Editing a nanobody against a DUF2249 protein

The surface this nanobody covered runs from a loop near the target's N-terminus, across a short strand, to a helical face where arginines sit beside hydrophobic side chains. The target is a DUF2249 domain-containing protein from Hyphomicrobiales. All structures and outcomes here are computed predictions, plausible but untested by experiment.

Target sequence: MTEAVTTERVLDVREIPPYQRHEIIPRLFDRLEPGQSMQIVVDHDPRPLRQFFASVHGEDCEWSYLEQGPDVWRVRLRRAA

Starting nanobody: EVQLQASGGGLVQAGGSLRLSCAASRSIPGVFEEGWYRQAPGKQRELVASILSIGVKIYPDSVKGRFAISRDNAENTVYLQMNSLKPEDTAVYYCNTHVLRGTDFWGQGTQVTVSS

Folding the sequences together gives this model.
């Protein structure tokens, strides 16, 4: 039985340059086991990142907006499988 | 082969402080994330603090403002400064290093016991 980790990472990327966001966020997502999730906090609608996850992971990544601006956007990424 | 040595645990009164150390036997190339996890009896292991290779730190709300993670690259060591300790912080603390190719290195646990 794999030891489970219960804490959901919340990554605030507002102070991270955009090019680093696109490297870091997918790598954190890859650390998730099925059923686990992470959140990102950003200053705009992260549409390019959403398109990336849809293209690469499809339905294996569940994208949920938890907060939709205008100044703060929060997204939950859940690994379905 | 890299080995992680966790140390610094012990018995401390509530409100006290401890500093945990996680020393790697050598420099680890390709580190993505280093962190501290804890596990209390009957509970699942939980993330307590992590530091990403780019320097960004992640804390759950339960420890934010009380715990601080840092790294000393010259000593290949990651530290967890724990302040304002509470009895609910009682657990075995484990350090972890995650490298880009997906490998995890785990230290042996160090017991932290906080008396009321």
């Amino acid at each position: 039985m794999t030891e489970a980790v219960t804490t959901e990472r919340v990554l605030d990327v507002r102070e991270i340059p955009p090019y680093q966001r696109h490297e870091i966020i997918p790598r954190l997502f890859d650390r998730l086991e099925p059923g686990q999730s992470m959140q990102i906090v950003v200053d705009h609608d992260p549409r390019p990142l959403r398109q990336f996850f849809a293209s690469v992971h499809g339905e294996d990544c569940e994208w949920s907006y938890l907060e939709q601006g205008p100044d703060v956007w929060r997204v939950r990424l859940r690994r379905a499988a | 082969e890299v080995q992680l040595q966790a140390s610094g645990g012990g018995l401390v009164q509530a409100g006290g402080s401890l500093r945990l150390s996680c020393a790697a036997s050598r420099s680890i190339p390709g580190v993505f994330e280093e962190g501290w996890y804890r596990q209390a009896p009957g509970k699942q292991r939980e993330l307590v603090a992590s530091i990403l290779s780019i320097g960004v730190k992640i804390y759950p709300d339960s420890v934010k403002g009380r715990f601080a993670i840092s790294r000393d690259n010259a000593e290949n060591t990651v530290y967890l400064q724990m302040n304002s300790l509470k009895p609910e912080d009682t657990a075995v603390y484990y350090c972890n290093t995650h490298v880009l190719r997906g490998t995890d290195f785990w230290g042996q646990g160090t017991q932290v016991t906080v008396s009321s």

Numbering is sequential along each chain, not by an antibody scheme. At the start, the nanobody's framework lay along the target's N-terminal loop, while its binding loops, CDR1 to CDR3, covered the strand and helix. Each round edited the best design so far.

Round 1 tried F32L+N96M. In CDR1, Phe32 rested against the target's Ile24, Arg27 and Leu28, while Asn96 in CDR3 grazed the target's Arg31. The predicted loss was large, and the edits were dropped. No reliable pose emerged; perhaps leucine covered the helix less well than a flat ring, though either edit could be responsible.

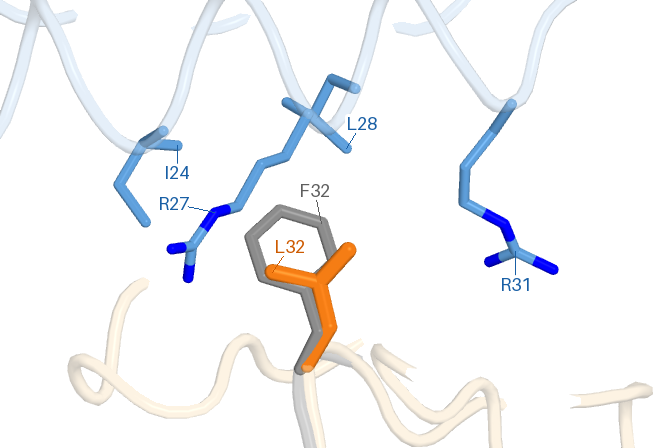
F32L overlaid on the earlier pose, with the old side chain gray, the new one orange, and target Ile24, Arg27, Leu28 and Arg31 blue. The close-ups each come from a single predicted structure, whose polar contacts are dashed; the description keeps to bonds found in a majority of the models.

Round 2, V56E+N96H, changed Asn96 along with CDR2's Val56, which touched the target's Ile16. The variant ranked far worse and could not be placed with confidence. A charge beside a hydrophobic residue may have been costly, as may a bulkier side chain near the target's Arg31.

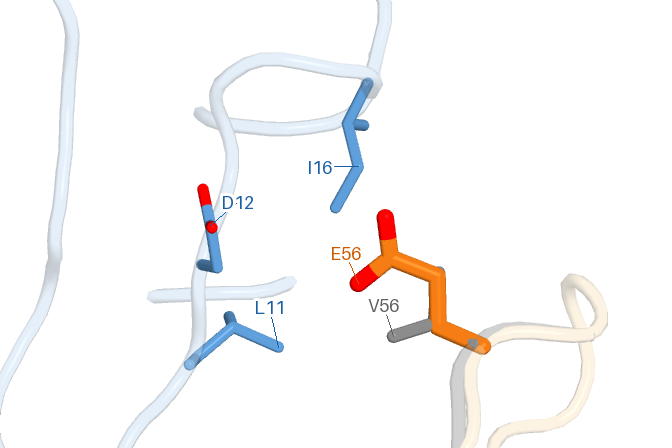
V56E overlaid on the earlier pose, near target Leu11, Asp12 and Ile16.

Round 3 combined G30N+I58M+T103K. Only Ile58, in CDR2, had steady contacts, with the target's Arg9 and Leu11. The modelled interaction got stronger, and all three edits were kept. Met58 also reached the target's Val10, while Asn30 and Lys103 found no lasting partners. Flexible methionine may fit the strand better, but it was not tested alone, and the binder's Tyr37, Arg45 and Leu52 lost some contact.

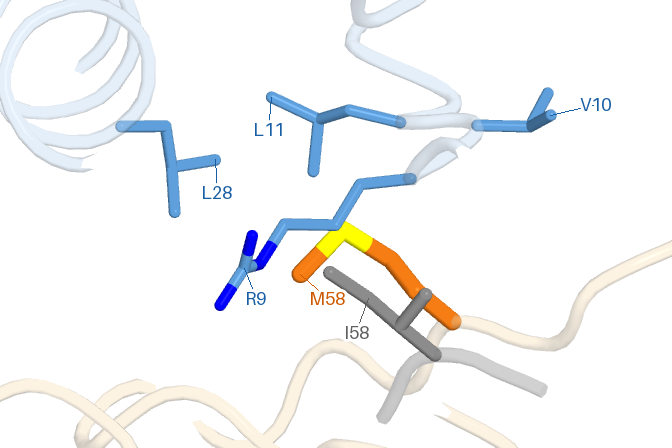
I58M with target Arg9, Val10, Leu11 and Leu28.

In round 4 came E33Y+R101V. CDR1's Glu33 formed salt bridges with the target's Arg9 and Arg31, and CDR3's Arg101 brushed the target's Arg27. The predicted effect was strongly negative, leaving no dependable pose. The likeliest cause was removal of the negative charge between two arginines, which tyrosine cannot supply.

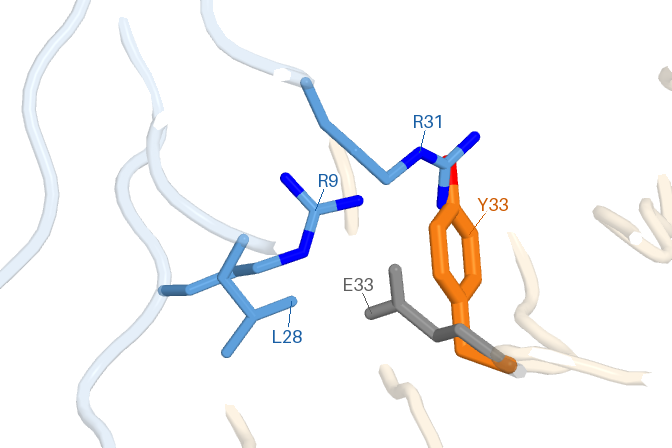
E33Y overlaid on the earlier pose, beside target Arg9, Leu28 and Arg31.

Round 5, F32P+L100I, replaced the ring on the target's helix and the CDR3 leucine lying against the target's Arg27. The pair was expected to hurt badly, and the binder's placement became uncertain. Proline offers less surface than phenylalanine and constrains the backbone, so it may have distorted CDR1.

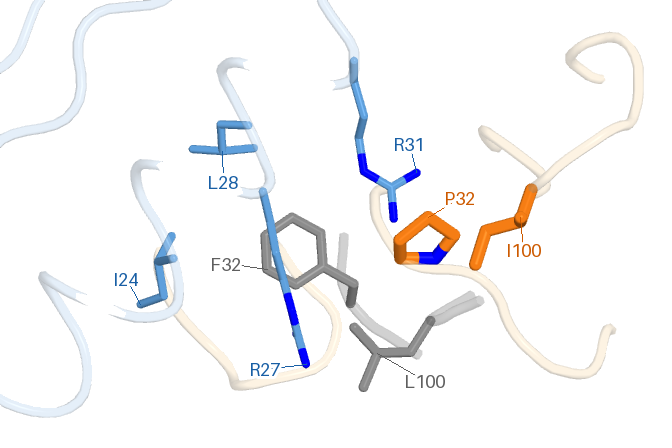
F32P+L100I with target Ile24, Arg27, Leu28 and Arg31.

Round 6 tested S50Y+H98E. Ser50 in CDR2 had no stable contact, whereas His98 in CDR3 leaned on the target's Arg31. The result was a large predicted loss, without a trustworthy pose. Glutamate near arginine looks attractive, but the binder's Glu33 and Asp104 already paired with that residue. Another acid may have repelled them, or the tyrosine may have lacked room.

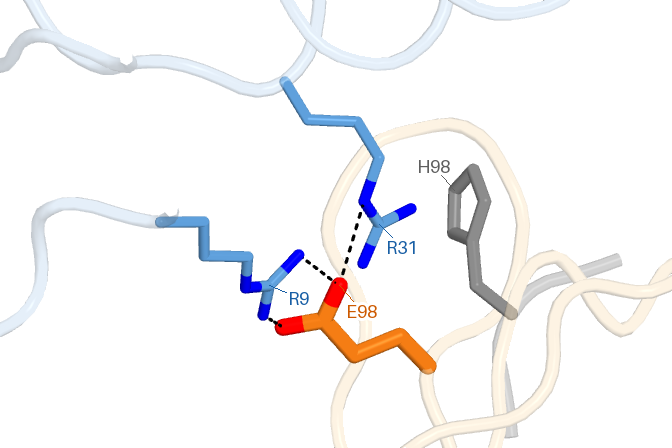
H98E with target Arg9 and Arg31.

Round 7 made V56T+L100Y, changing the valine on the target's Ile16 and the leucine on its Arg27. This ranked better and became the best design so far. Thr56 only skimmed the target's Leu11 and Ile16, and Tyr100 kept the contact with Arg27. A ring can lie favorably along arginine, and threonine may suit a partly exposed edge, but the contacts do not settle the cause.

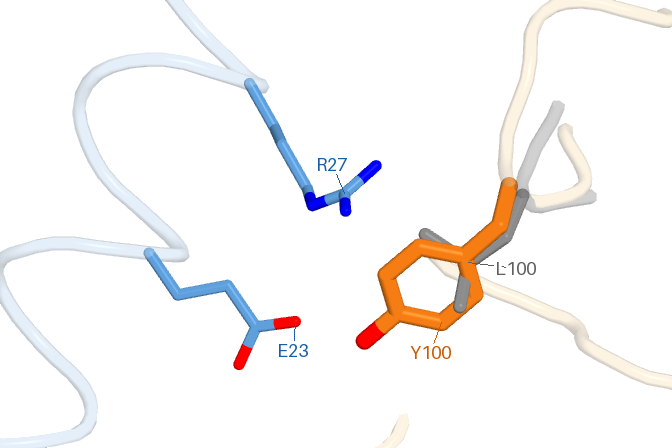
L100Y with target Glu23 and Arg27.

Round 8 was H98F+Y100L. His98 now hydrogen-bonded to the target's Arg31 as well as lying against it, and Tyr100 touched the target's Arg27. The ranking was essentially unchanged, so neither edit was adopted. Both replacements stayed against their arginines. The hydrogen bond disappeared, perhaps offset by added framework contacts with the target's Val5 and Thr6.

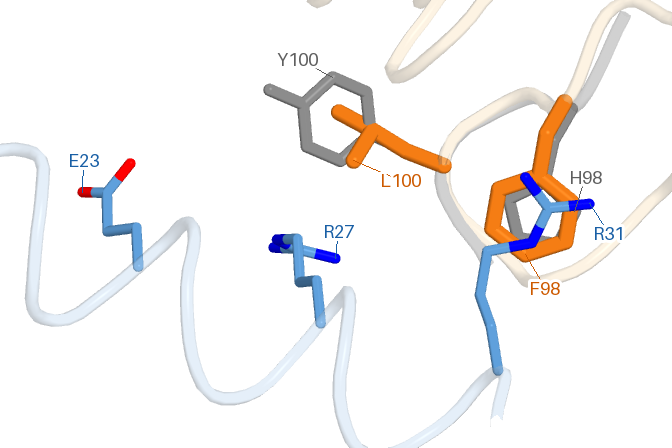
H98F+Y100L with target Glu23, Arg27 and Arg31.

Round 9 introduced I54W+N96W+Y100E. CDR2's Ile54 nestled against the target's Ile16 and Ile24, while the other two positions bordered its Arg31 and Arg27. The modelled interaction became much weaker, with no well-defined pose. Two tryptophans may have been too bulky, although the new charge could also have contributed.

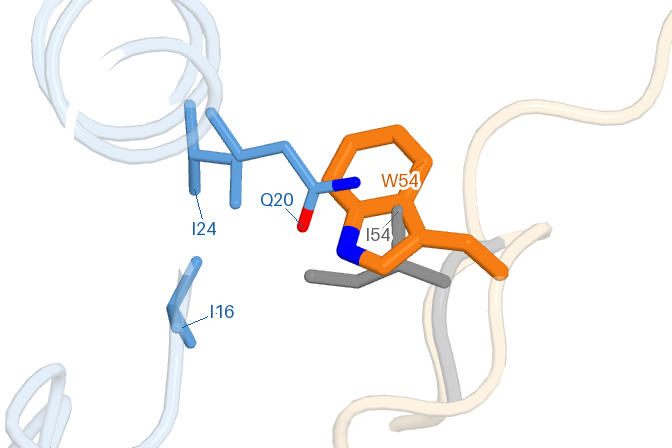
I54W overlaid on the earlier pose, near target Ile16, Gln20 and Ile24.

Round 10 tried L52F+T56S+Y100L. Leu52 in CDR2 lightly touched the target's Leu11, Ile24 and Leu28; the other edited residues met its Leu11, Ile16 and Arg27. This ranked far worse. Phe52 pressed on the target's Ile24 and Leu28, Ser56 hydrogen-bonded to its Gln20 and Leu100 stayed on its Arg27, but the binder shifted. Despite new backbone bonds to the target's loop, Glu33 lost its bridge to target Arg31, Tyr37 its hydrogen bond to target Arg9, and Ile54 its contact with target Ile16. The larger ring may have pushed the binder out of register.

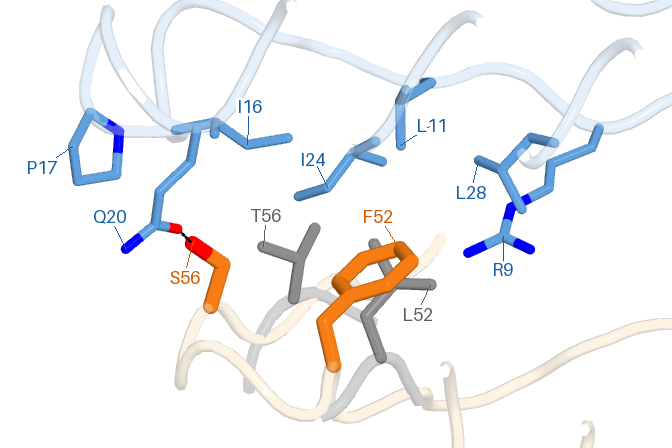
L52F+T56S with target Leu11, Ile16, Gln20, Ile24 and Leu28.

Round 11, F32Y+Y100R+D104S, altered two rings on the target's helix and the CDR3 aspartate paired with its Arg31. A large predicted loss followed. Tyr32 touched only the target's Arg27, and Ser104 had no steady partner. Arg100 gained a salt bridge to target Glu23 and a backbone hydrogen bond with target Arg27, but sat near the latter's positive charge. Lost hydrophobic packing and the missing Asp104 bridge probably outweighed the additions.

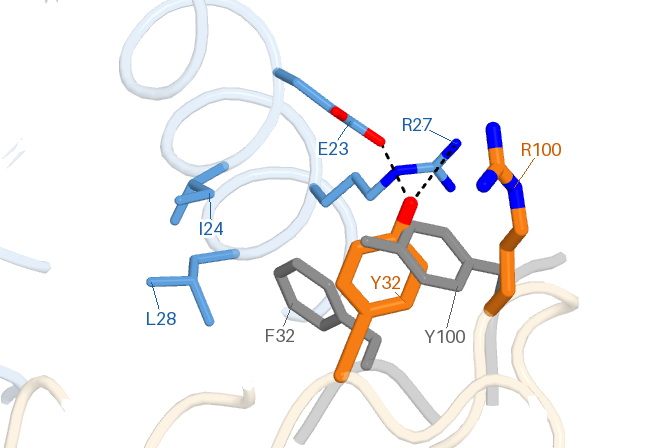
F32Y+Y100R with target Glu23, Ile24, Arg27 and Leu28.

In round 12, F32I+L52G changed two binder residues facing the target's Ile24 and Leu28. The predicted effect was sharply negative, and no convincing pose was found. Shrinking both side chains plausibly left that hydrophobic patch poorly covered, and glycine may have loosened CDR2.

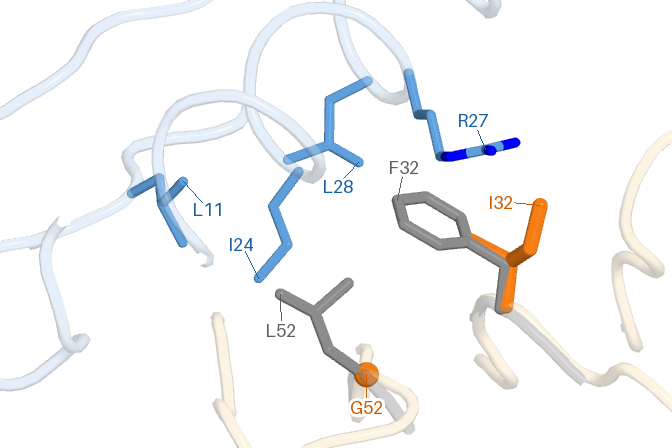
F32I+L52G overlaid on the earlier pose, with target Leu11, Ile24, Arg27 and Leu28.

Round 13, E33D+Y100M, shortened the acid between the target's Arg9 and Arg31 and replaced the ring on its Arg27. The modelled interaction got weaker. Yet Asp33 kept both salt bridges, Met100 still met the arginine, and the framework gained contacts. The shorter acid may have bridged with poorer geometry, but the contacts alone do not explain the result.

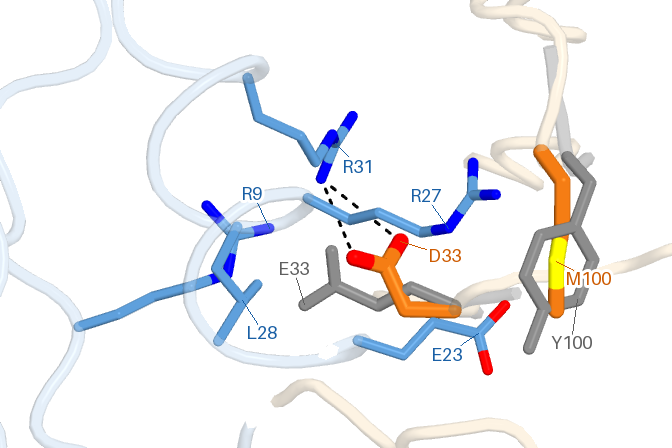
E33D+Y100M with target Arg9, Glu23, Arg27 and Arg31.

Round 14 applied F32T+Y100D to the two binder rings touching the target's Arg27. These edits were expected to hurt severely, and the complex had no reliable arrangement. Any attraction between aspartate and arginine apparently could not make up for putting a small, polar threonine over the target's Ile24 and Leu28.

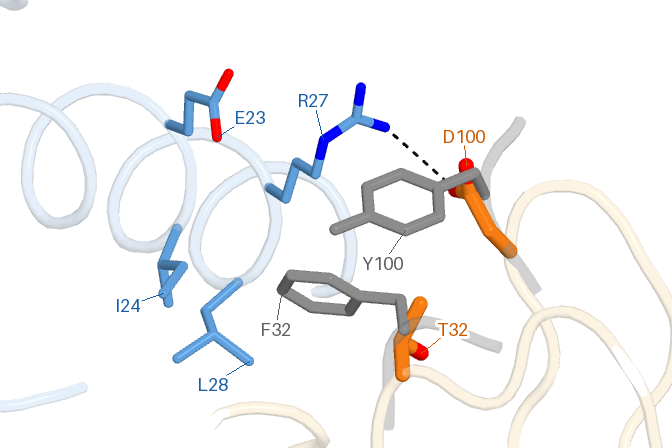
F32T+Y100D with target Glu23, Ile24, Arg27 and Leu28.

Round 15 tested N96W+Y100Q, at positions grazing the target's Arg31 and resting on its Arg27. It ranked worse. Trp96 made only glancing contact with target Arg9 and Arg31, while Gln100 lay against target Arg27 and hydrogen-bonded to it. The framework also gained contacts, so the cause is unclear; tryptophan may have added bulk with little useful packing.

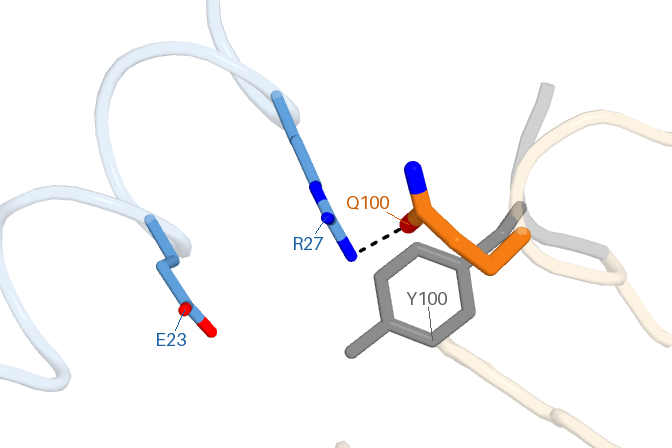
Y100Q with target Glu23 and Arg27.

Round 16, E33W+L52Y, replaced the glutamate bridging the target's Arg9 and Arg31 and the leucine bordering its hydrophobic patch. The predicted loss was large, with no credible pose. Losing the charge while adding two big rings probably disrupted the center of the interface.

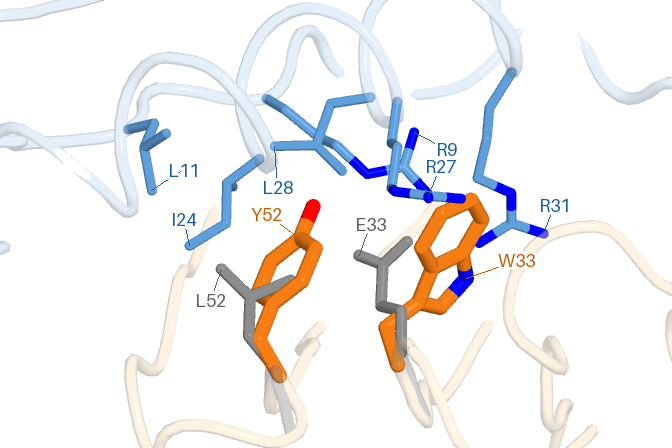
E33W+L52Y overlaid on the earlier pose, with target Arg9, Leu11, Ile24, Leu28 and Arg31.

Round 17 made Y100T+G102S in CDR3. Tyr100 lay on the target's Arg27, and Gly102 had no regular partner. The predicted effect was positive, and both edits were carried forward. Neither new residue touched the target steadily, but the binder's Val99 gained a backbone hydrogen bond to Arg27. This suggests that the loop settled into a more favorable shape, through either edit or both.

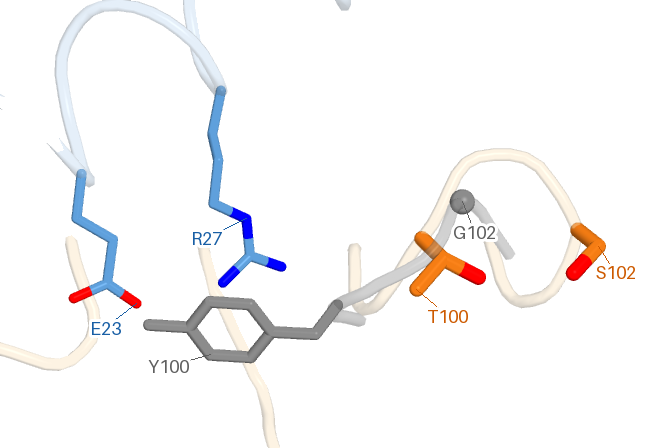
Y100T+G102S with target Glu23 and Arg27.

Round 18 tried M58I+R101S. Met58 covered the target's Arg9, Val10 and Leu11, and Arg101 now formed a salt bridge with its Asp30, though close to its positively charged Arg79. The variant ranked worse and was set aside. Ile58 missed Val10, Ser101 lost the bridge, and the backbone bond to target Arg27 passed from Val99 to Thr100. Either lost contact could account for the decline.

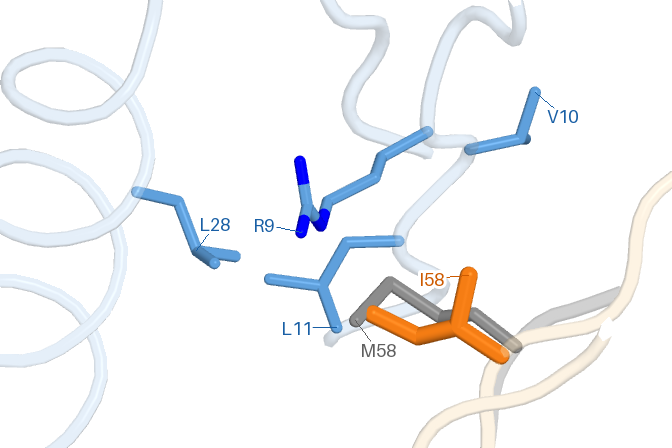
M58I with target Arg9, Val10, Leu11 and Leu28.

The overall best design came from round 17 and carried G30N+V56T+I58M+L100T+G102S+T103K. It ranked far better than the start, with a confidently predicted interface.

Final nanobody: EVQLQASGGGLVQAGGSLRLSCAASRSIPNVFEEGWYRQAPGKQRELVASILSIGTKMYPDSVKGRFAISRDNAENTVYLQMNSLKPEDTAVYYCNTHVTRSKDFWGQGTQVTVSS

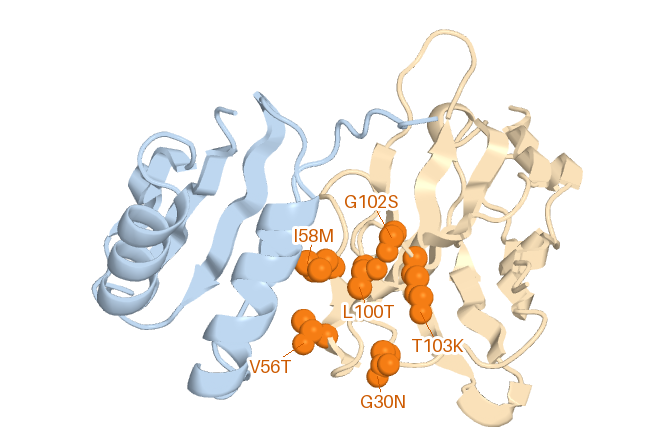
The whole final complex, with the target pale blue, the binder pale orange and side chains that differ from the start as orange spheres.

For this target, the predictions favor a binder that answers the arginines with well-placed acids and covers the hydrophobic patch beside them. That means glutamate at binder position 33, bridging target Arg9 and Arg31, with support from Asp104, and phenylalanine at 32, over target Ile24, Arg27 and Leu28. Every variant that changed one of these ranked worse, although always alongside other edits.

Around that core, the favored design had hydrophobic Ile54 on target Ile16 and Ile24, Met58 along the strand, and Arg101 paired with target Asp30. Its Asn96 and His98 met target Arg31, while framework residues Tyr37, Gln44, Arg45, Leu47 and Pro60 held the target's N-terminal loop. Position 100 needed no large side chain, as the neighboring backbone could engage target Arg27.

The predictions argue against combinations that put large rings at binder positions 33, 50, 52, 54 or 96, or extra acids at 56, 98 or 100. They favor preserving the core and adjusting its edges, since added contacts alone often failed to bring a predicted gain.